Minibinder variants against a SnoaL-like domain-containing protein

Target, a SnoaL-like domain-containing protein: MTGFRQAVEARDVAAIEATLAPDVVFRSPVAFRPYPGKAITAAILRGVLRVFEDFRYVREIGGDRDHALVFQARIGEVEVEGCDFLRLDEDGLVSELTVMVRPLSAAHALSEAMAAQFPQIQREATEA

Starting binder: NLSIEQLQDLFEADMKARMARVKEIAAKSNGEEAKAEVYRIVDEFFDKFHDHIMRIQRKKAAQ

Computed backbone of the complex, before any changes:
């Protein structure tokens, strides 16, 4: 089990941030352009923790450096299933994080909920 | 030339106004055209958010 998974399951934001490489790149399930940097990635993950209800990892497939963490969650009445794809660097820190979600209605619900978080996320990303 | 804090304040005001527009559209209709309009507005949020984050990062790097 990855340190990232342990930190997310504990809902420990400081621990989550500690698992990220300084040069981590985050790829969102709802917008194509990547977000470079630990500060913005951590701030986005804090926002996701505020948005998702009943979040749980249900499956993990992985090797040495690459891990796929399948999750289930809810946004109000909308069921969400997705996958966190991690790549670890030589120090065991997350250097790439790509998230994918299903179905289409869940992606729309996530998009709207995350957009509402942008004012707080951008504040958190620049305060670090 | 705006400070990082001024850029953040402007971004927050813009996002608040856009979210109010989304809420207004959704309250009046749930038809296909209204859903498509909401999706377009939200897509614009993501583009503007990304541009904002990149601008802030470049400004911090220059300081």
């Amino acid at each position: 089990m990855t340190g990232f998974r342990q930190a997310v399951e504990a809902r420990d934001v400081a621990a989550i941030e500690a698992t990220l490489a300084p040069d981590v790149v985050f790829r969102s399930p709802v917008a194509f352009r990547p977000y470079p940097g630990k500060a913005i990635t951590a701030a986005i993950l804090r926002g996701v923790l505020r948005v998702f209800e009943d979040f749980r990892y249900v499956r993990e497939i992985g090797g040495d450096r690459d891990h796929a963490l399948v999750f289930q969650a809810r946004i109000g009445e909308v069921e969400v299933e997705g996958c966190d794809f991690l790549r670890l660097d030589e120090d065991g820190l997350v250097s790439e994080l790509t998230v994918m979600v299903r179905p289409l209605s869940a992606a729309h619900a996530l998009s709207e909920a995350m957009a509402a978080q942008f004012p707080q996320i951008q504040r958190e990303a620049t305060e670090a | 030339n705006l400070s990082i804090e001024q850029l953040q304040d402007l971004f927050e005001a813009d996002m608040k106004a856009r979210m109010a527009r989304v809420k207004e559209i959704a309250a009046k209709s749930n038809g296909e055209e209204a859903k498509a309009e909401v999706y377009r507005i939200v897509d614009e949020f993501f583009d503007k958010f990304h541009d904002h984050i990149m601008r802030i990062q470049r400004k911090k790097a220059a300081q």

All structures and binding outcomes here were estimated by computation, and none was measured.

Trial 1. Evaluated V to R at binder position 38 with K to L at position 60. This binder was predicted to bind more strongly than the start. On the binder's second helix, V38 had only grazed target E112, whereas the longer, positive arginine formed a salt bridge with it. Position 60 stayed in marginal contact with target T126. The bridge seemed the likelier cause, though neither change was tested alone. The pair became the current lead.

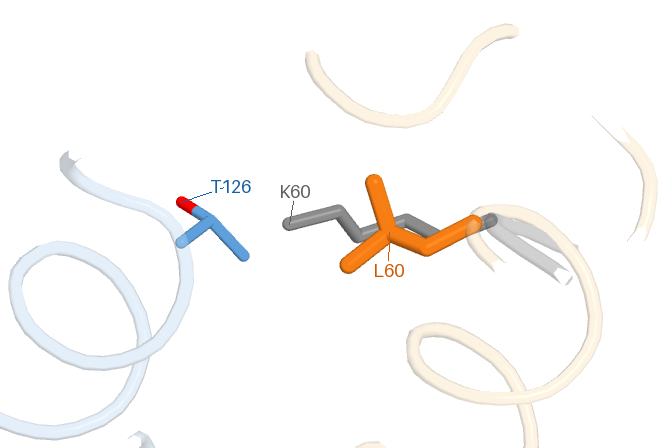
K to L at position 60 beside target T126, with the old side chain gray, the new one orange and the target blue. The close-ups each come from a single predicted structure, whose polar contacts are dashed; a bond that most other predictions lack is treated as absent in the text.

Trial 2. The short version for R to N at position 38: likely much worse binding. Short, neutral asparagine lost the salt bridge to target E112, and binder Q8 lost a hydrogen bond to the backbone of target Q122. This suggested that arginine's reach and charge mattered, and R38 stayed.

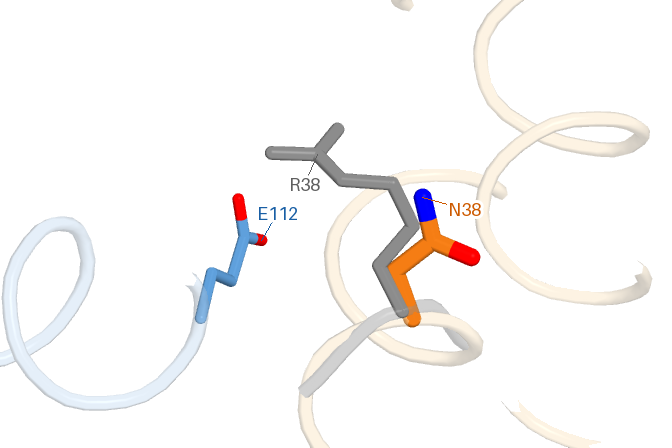
R to N at position 38, with target E112.

Trial 3. What Q to R at position 8 did, basically, was reduce predicted binding. On the first helix, Q8 had hydrogen-bonded to target Q122, R123 and T126. Arginine packed against all three but bonded only to T126, and it brought positive charge close to R123. Repulsion may have outweighed the contacts gained elsewhere. Q8 was retained.

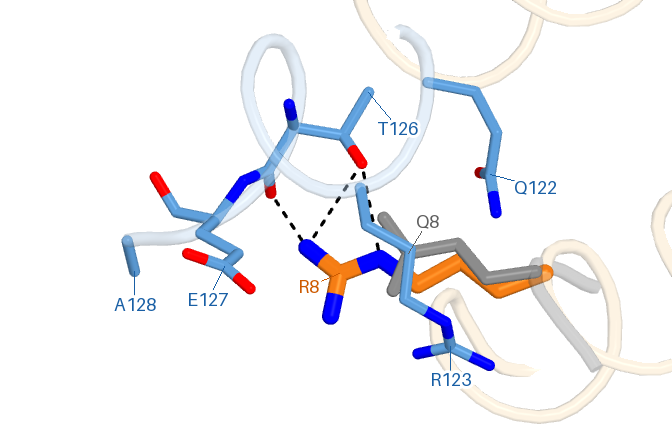
Q to R at position 8, with target Q122, R123 and T126.

Trial 4. With F changed to H at position 46, recognition of the target was predicted to improve. On the second helix, phenylalanine had rested against target V30, A31, S111 and F118. Histidine kept the A31 and F118 contacts and hydrogen-bonded to both the side chain and backbone of S111. A polar ring probably suited that serine better, even though binder R38 lost its salt bridge in this model. H46 joined the current lead.

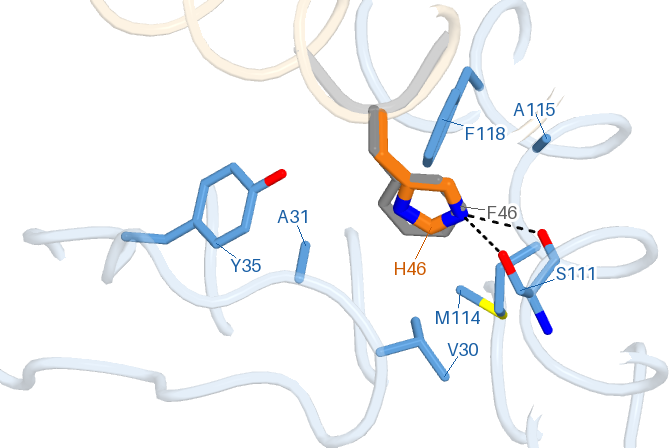
F to H at position 46, among target residues including V30, A31, S111 and F118.

Trial 5. Versus the current lead, D to M at position 47 with F to Y at position 49 was predicted to bind far worse. Uncharged M47 kept a backbone hydrogen bond to target R33 but lost the salt bridge. F49 had nestled among target Y35, I40, F118, I121 and Q122. Tyrosine held only Y35 and F118, perhaps because its hydroxyl fitted poorly in this largely nonpolar pocket. Either change could have been responsible, and both were dropped.

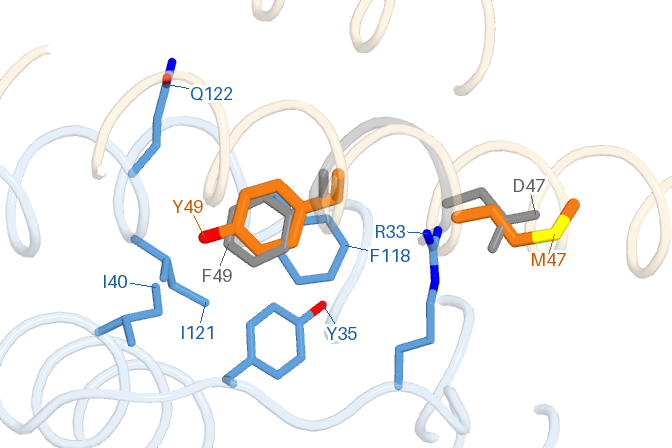
F to Y at position 49 and D to M at position 47, with target R33, Y35, I40, F118, I121 and Q122.

Trial 6. Logged Q to F at position 8. Predicted affinity for the target: worsened. The ring lay against target Q122, R123 and T126 but could not replace glutamine's hydrogen bonds to them. Binder F11 and H52 also lost their packing against target Q122. Together with trial 3, this pointed to a preference for a neutral, polar side chain, and Q8 stayed.

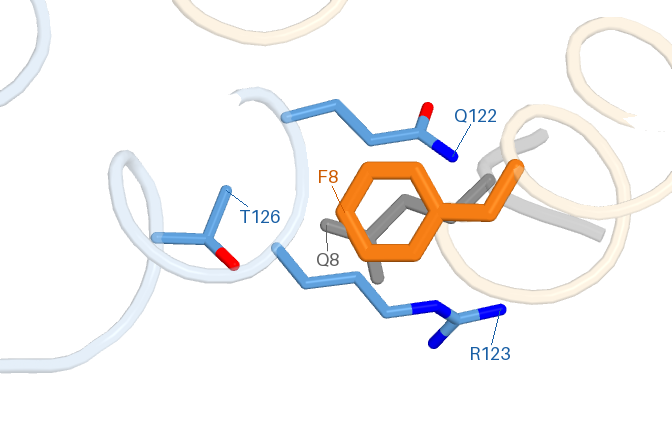
Q to F at position 8, with target Q122, R123 and T126.

Trial 7. Evaluated D to L at position 9. This binder was expected to bind about as strongly as the current lead. Leucine gave up aspartate's salt bridge to target R123, but binder E5, a turn away on the first helix, formed one instead and may have compensated. The change was not kept.

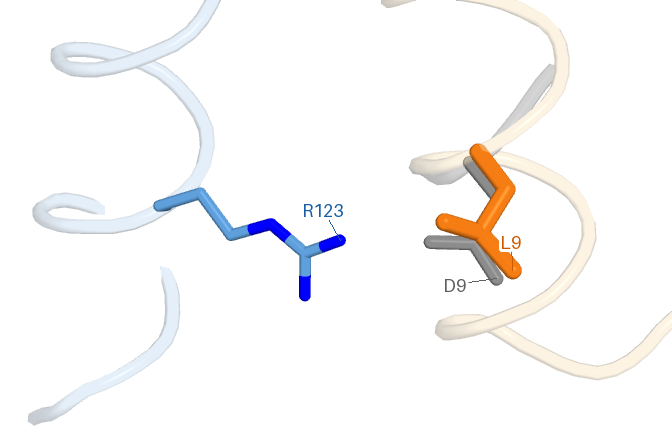
D to L at position 9, with target R123.

Trial 8. The short version for D to E at position 9 with V to H at position 22: likely no change in binding. E9 kept the negative charge yet scarcely met target R123, and binder E5 again took over the bridge. Farther along the first helix, H22 packed against and hydrogen-bonded to target E112, which valine had only brushed. The effects may have been small or may have cancelled. Neither change was carried forward.

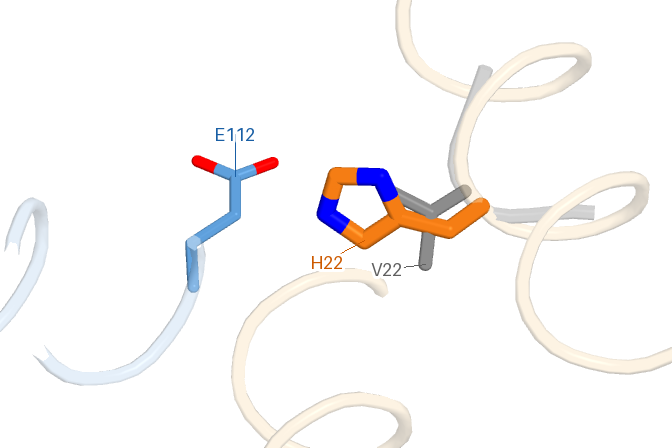
V to H at position 22, with target E112.

Trial 9. What Q to M at position 57 did was weaken modelled binding. Near the end of the second helix, glutamine had hydrogen-bonded to the backbone of target P36. Methionine lacked the amide for that bond and settled against target A125 instead. These contacts alone did not establish whether the lost bond or the new placement was costly. Q57 stayed.

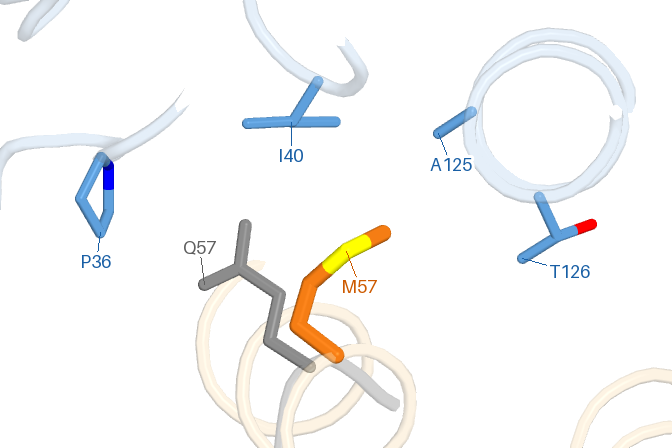
Q to M at position 57, with target P36, I40, A125 and T126.

Trial 10. With E changed to D at position 5, recognition of the target was predicted to continue essentially unaltered. Glutamate had only skimmed target R123 in the current lead, and the shorter aspartate made no lasting contact, so there was probably little to lose at this position. E5 was retained.

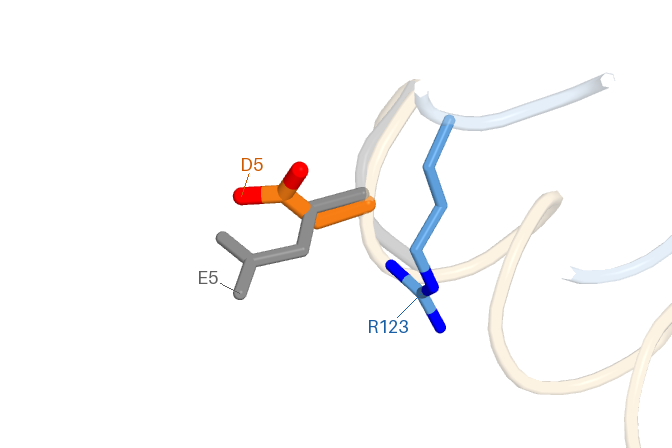
E to D at position 5, with target R123.

Trial 11. Versus the current lead, V to Y at position 42 was computed to bind about equally well. On the second helix, valine had packed against target S111 and E112. Tyrosine covered target E112 and A115, while binder H46 gained packing against target S111. The site apparently had room for a ring without rewarding it, and V42 stayed.

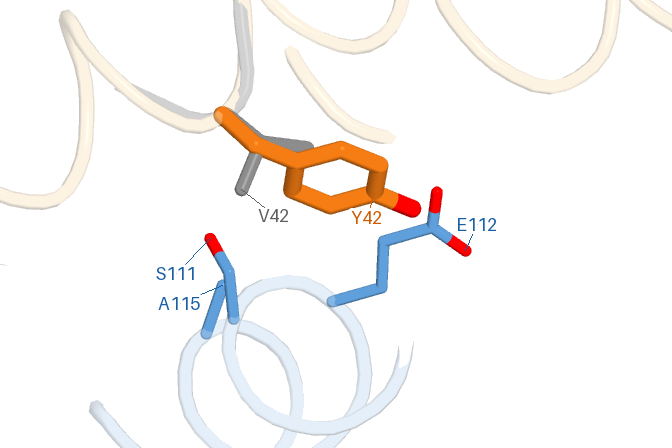
V to Y at position 42, with target S111, E112 and A115.

Trial 12. Logged F to M at position 45. Predicted affinity for the target: improved. Both side chains packed from the second helix against target A115 and F118, so the direct contacts did not explain the gain. Elsewhere, binder K16 gained contact with target P119 and binder M19 with target E112, while binder Q8 traded a hydrogen bond to target R123 for another to Q122. Flexible methionine may have let the first helix settle better. M45 entered the current lead.

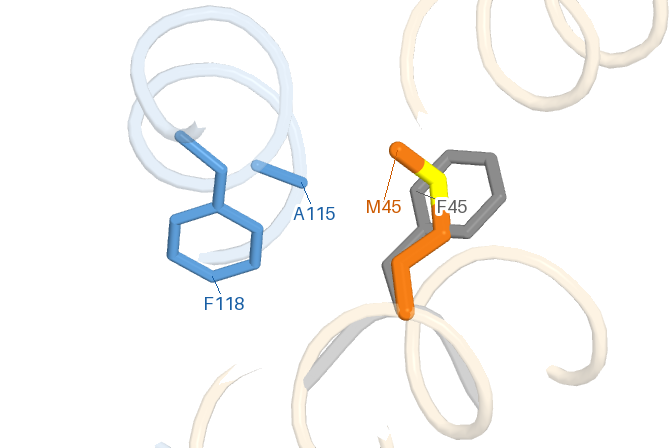
F to M at position 45, with target A115 and F118.

Trial 13. Evaluated M to Y at position 19 with V to L at position 42. This binder was predicted to bind about as strongly as the current lead. Y19 kept methionine's contacts with target E112 and A116 but lost A115, and L42 kept target E112 but lost S111. This patch seemed tolerant of somewhat different packing. Neither change was adopted.

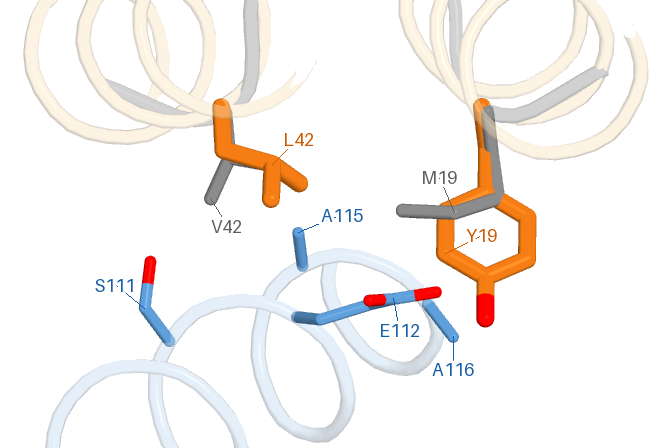
M to Y at position 19 and V to L at position 42, with target S111, E112, A115 and A116.

Trial 14. The short version for D to Y at position 51 with Q to V at position 57: likely worse binding. D51's salt bridge to target R33 and Q57's hydrogen bond to the backbone of target P36 both disappeared, and neither replacement found a stable partner. Losing the negative charge beside R33 was a plausible cause, but the two effects could not be separated. Both changes were dropped.

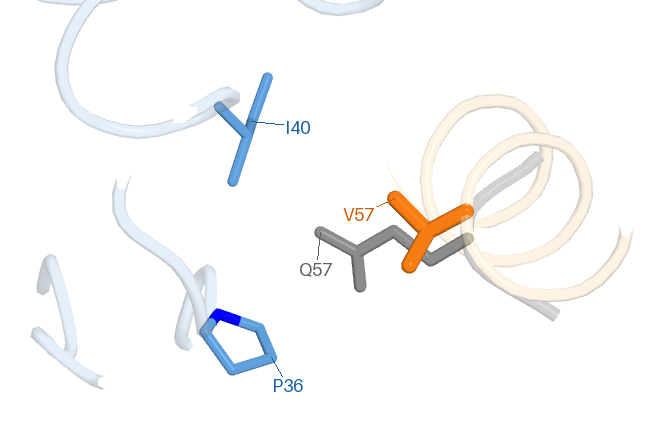
Q to V at position 57, with target P36 and I40.

Trial 15. What Q to A at position 57 did, basically, was leave predicted binding as it was. Alanine also lost the bond to target P36, so that bond appeared dispensable. The setback in trial 9 therefore probably came from methionine itself, and that in trial 14 from the change at 51 or from valine's poor fit to a helix. The current lead stood.

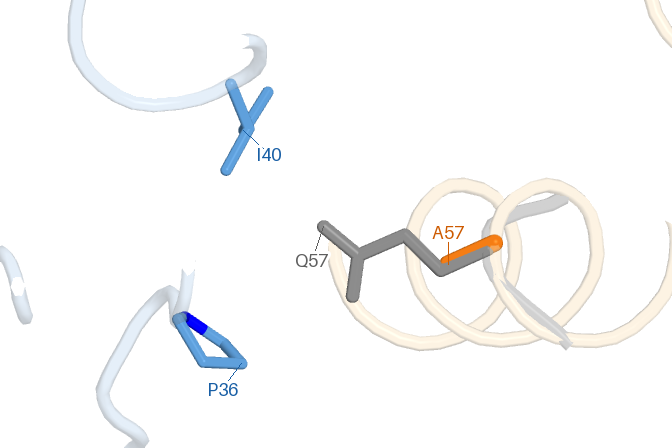
Q to A at position 57, with target P36 and I40.

Trial 16. With R changed to K at position 55, recognition of the target was expected to stay much the same. Neither side chain made sustained contact with the target from this second-helix position, and the positive charge was conserved. R55 stayed.

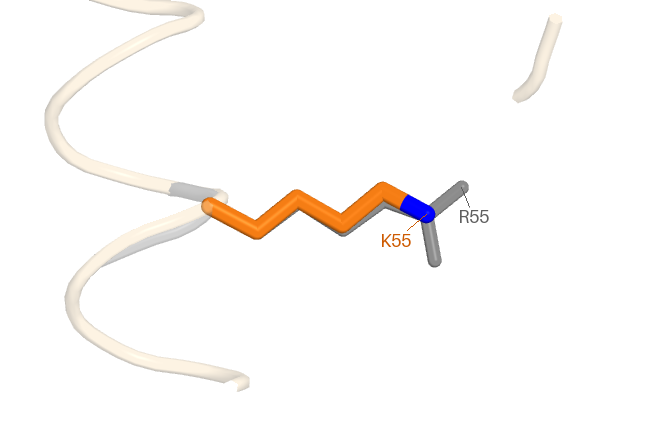
R to K at position 55, with no target residue near enough to be drawn.

The best design came from trial 12 and was predicted to bind far better than the start, with a confidently modelled interface that included the bridge from binder R38 to target E112. It carried V to R at position 38, F to M at 45, F to H at 46 and K to L at 60.

Final binder: NLSIEQLQDLFEADMKARMARVKEIAAKSNGEEAKAERYRIVDEMHDKFHDHIMRIQRKLAAQ

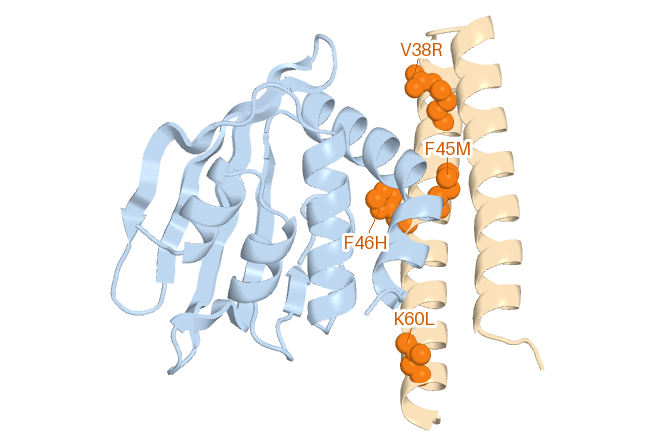
The final complex, with the target pale blue, the binder pale orange and the side chains that differ from the start as orange spheres.

The predictions favored a binder with nonpolar packing around target F118 and matched polar groups nearby. In the core, that meant methionine at binder position 45, phenylalanine at 49, and histidine at 46 to hydrogen-bond with target S111. Around it, they favored a long, positive side chain at 38 facing target E112, and neutral glutamine at 8 for target Q122 and T126. Aspartates at 47 and 51 paired with target R33, although their value, like that of binder F49, was inferred only from paired changes.

Binder positions 5, 9, 19, 22, 42 and 55 tolerated the replacements tried, and 57 accepted alanine. The predictions argued against arginine or phenylalanine at 8, asparagine at 38, methionine at 57, and the paired changes that removed an acid beside target R33.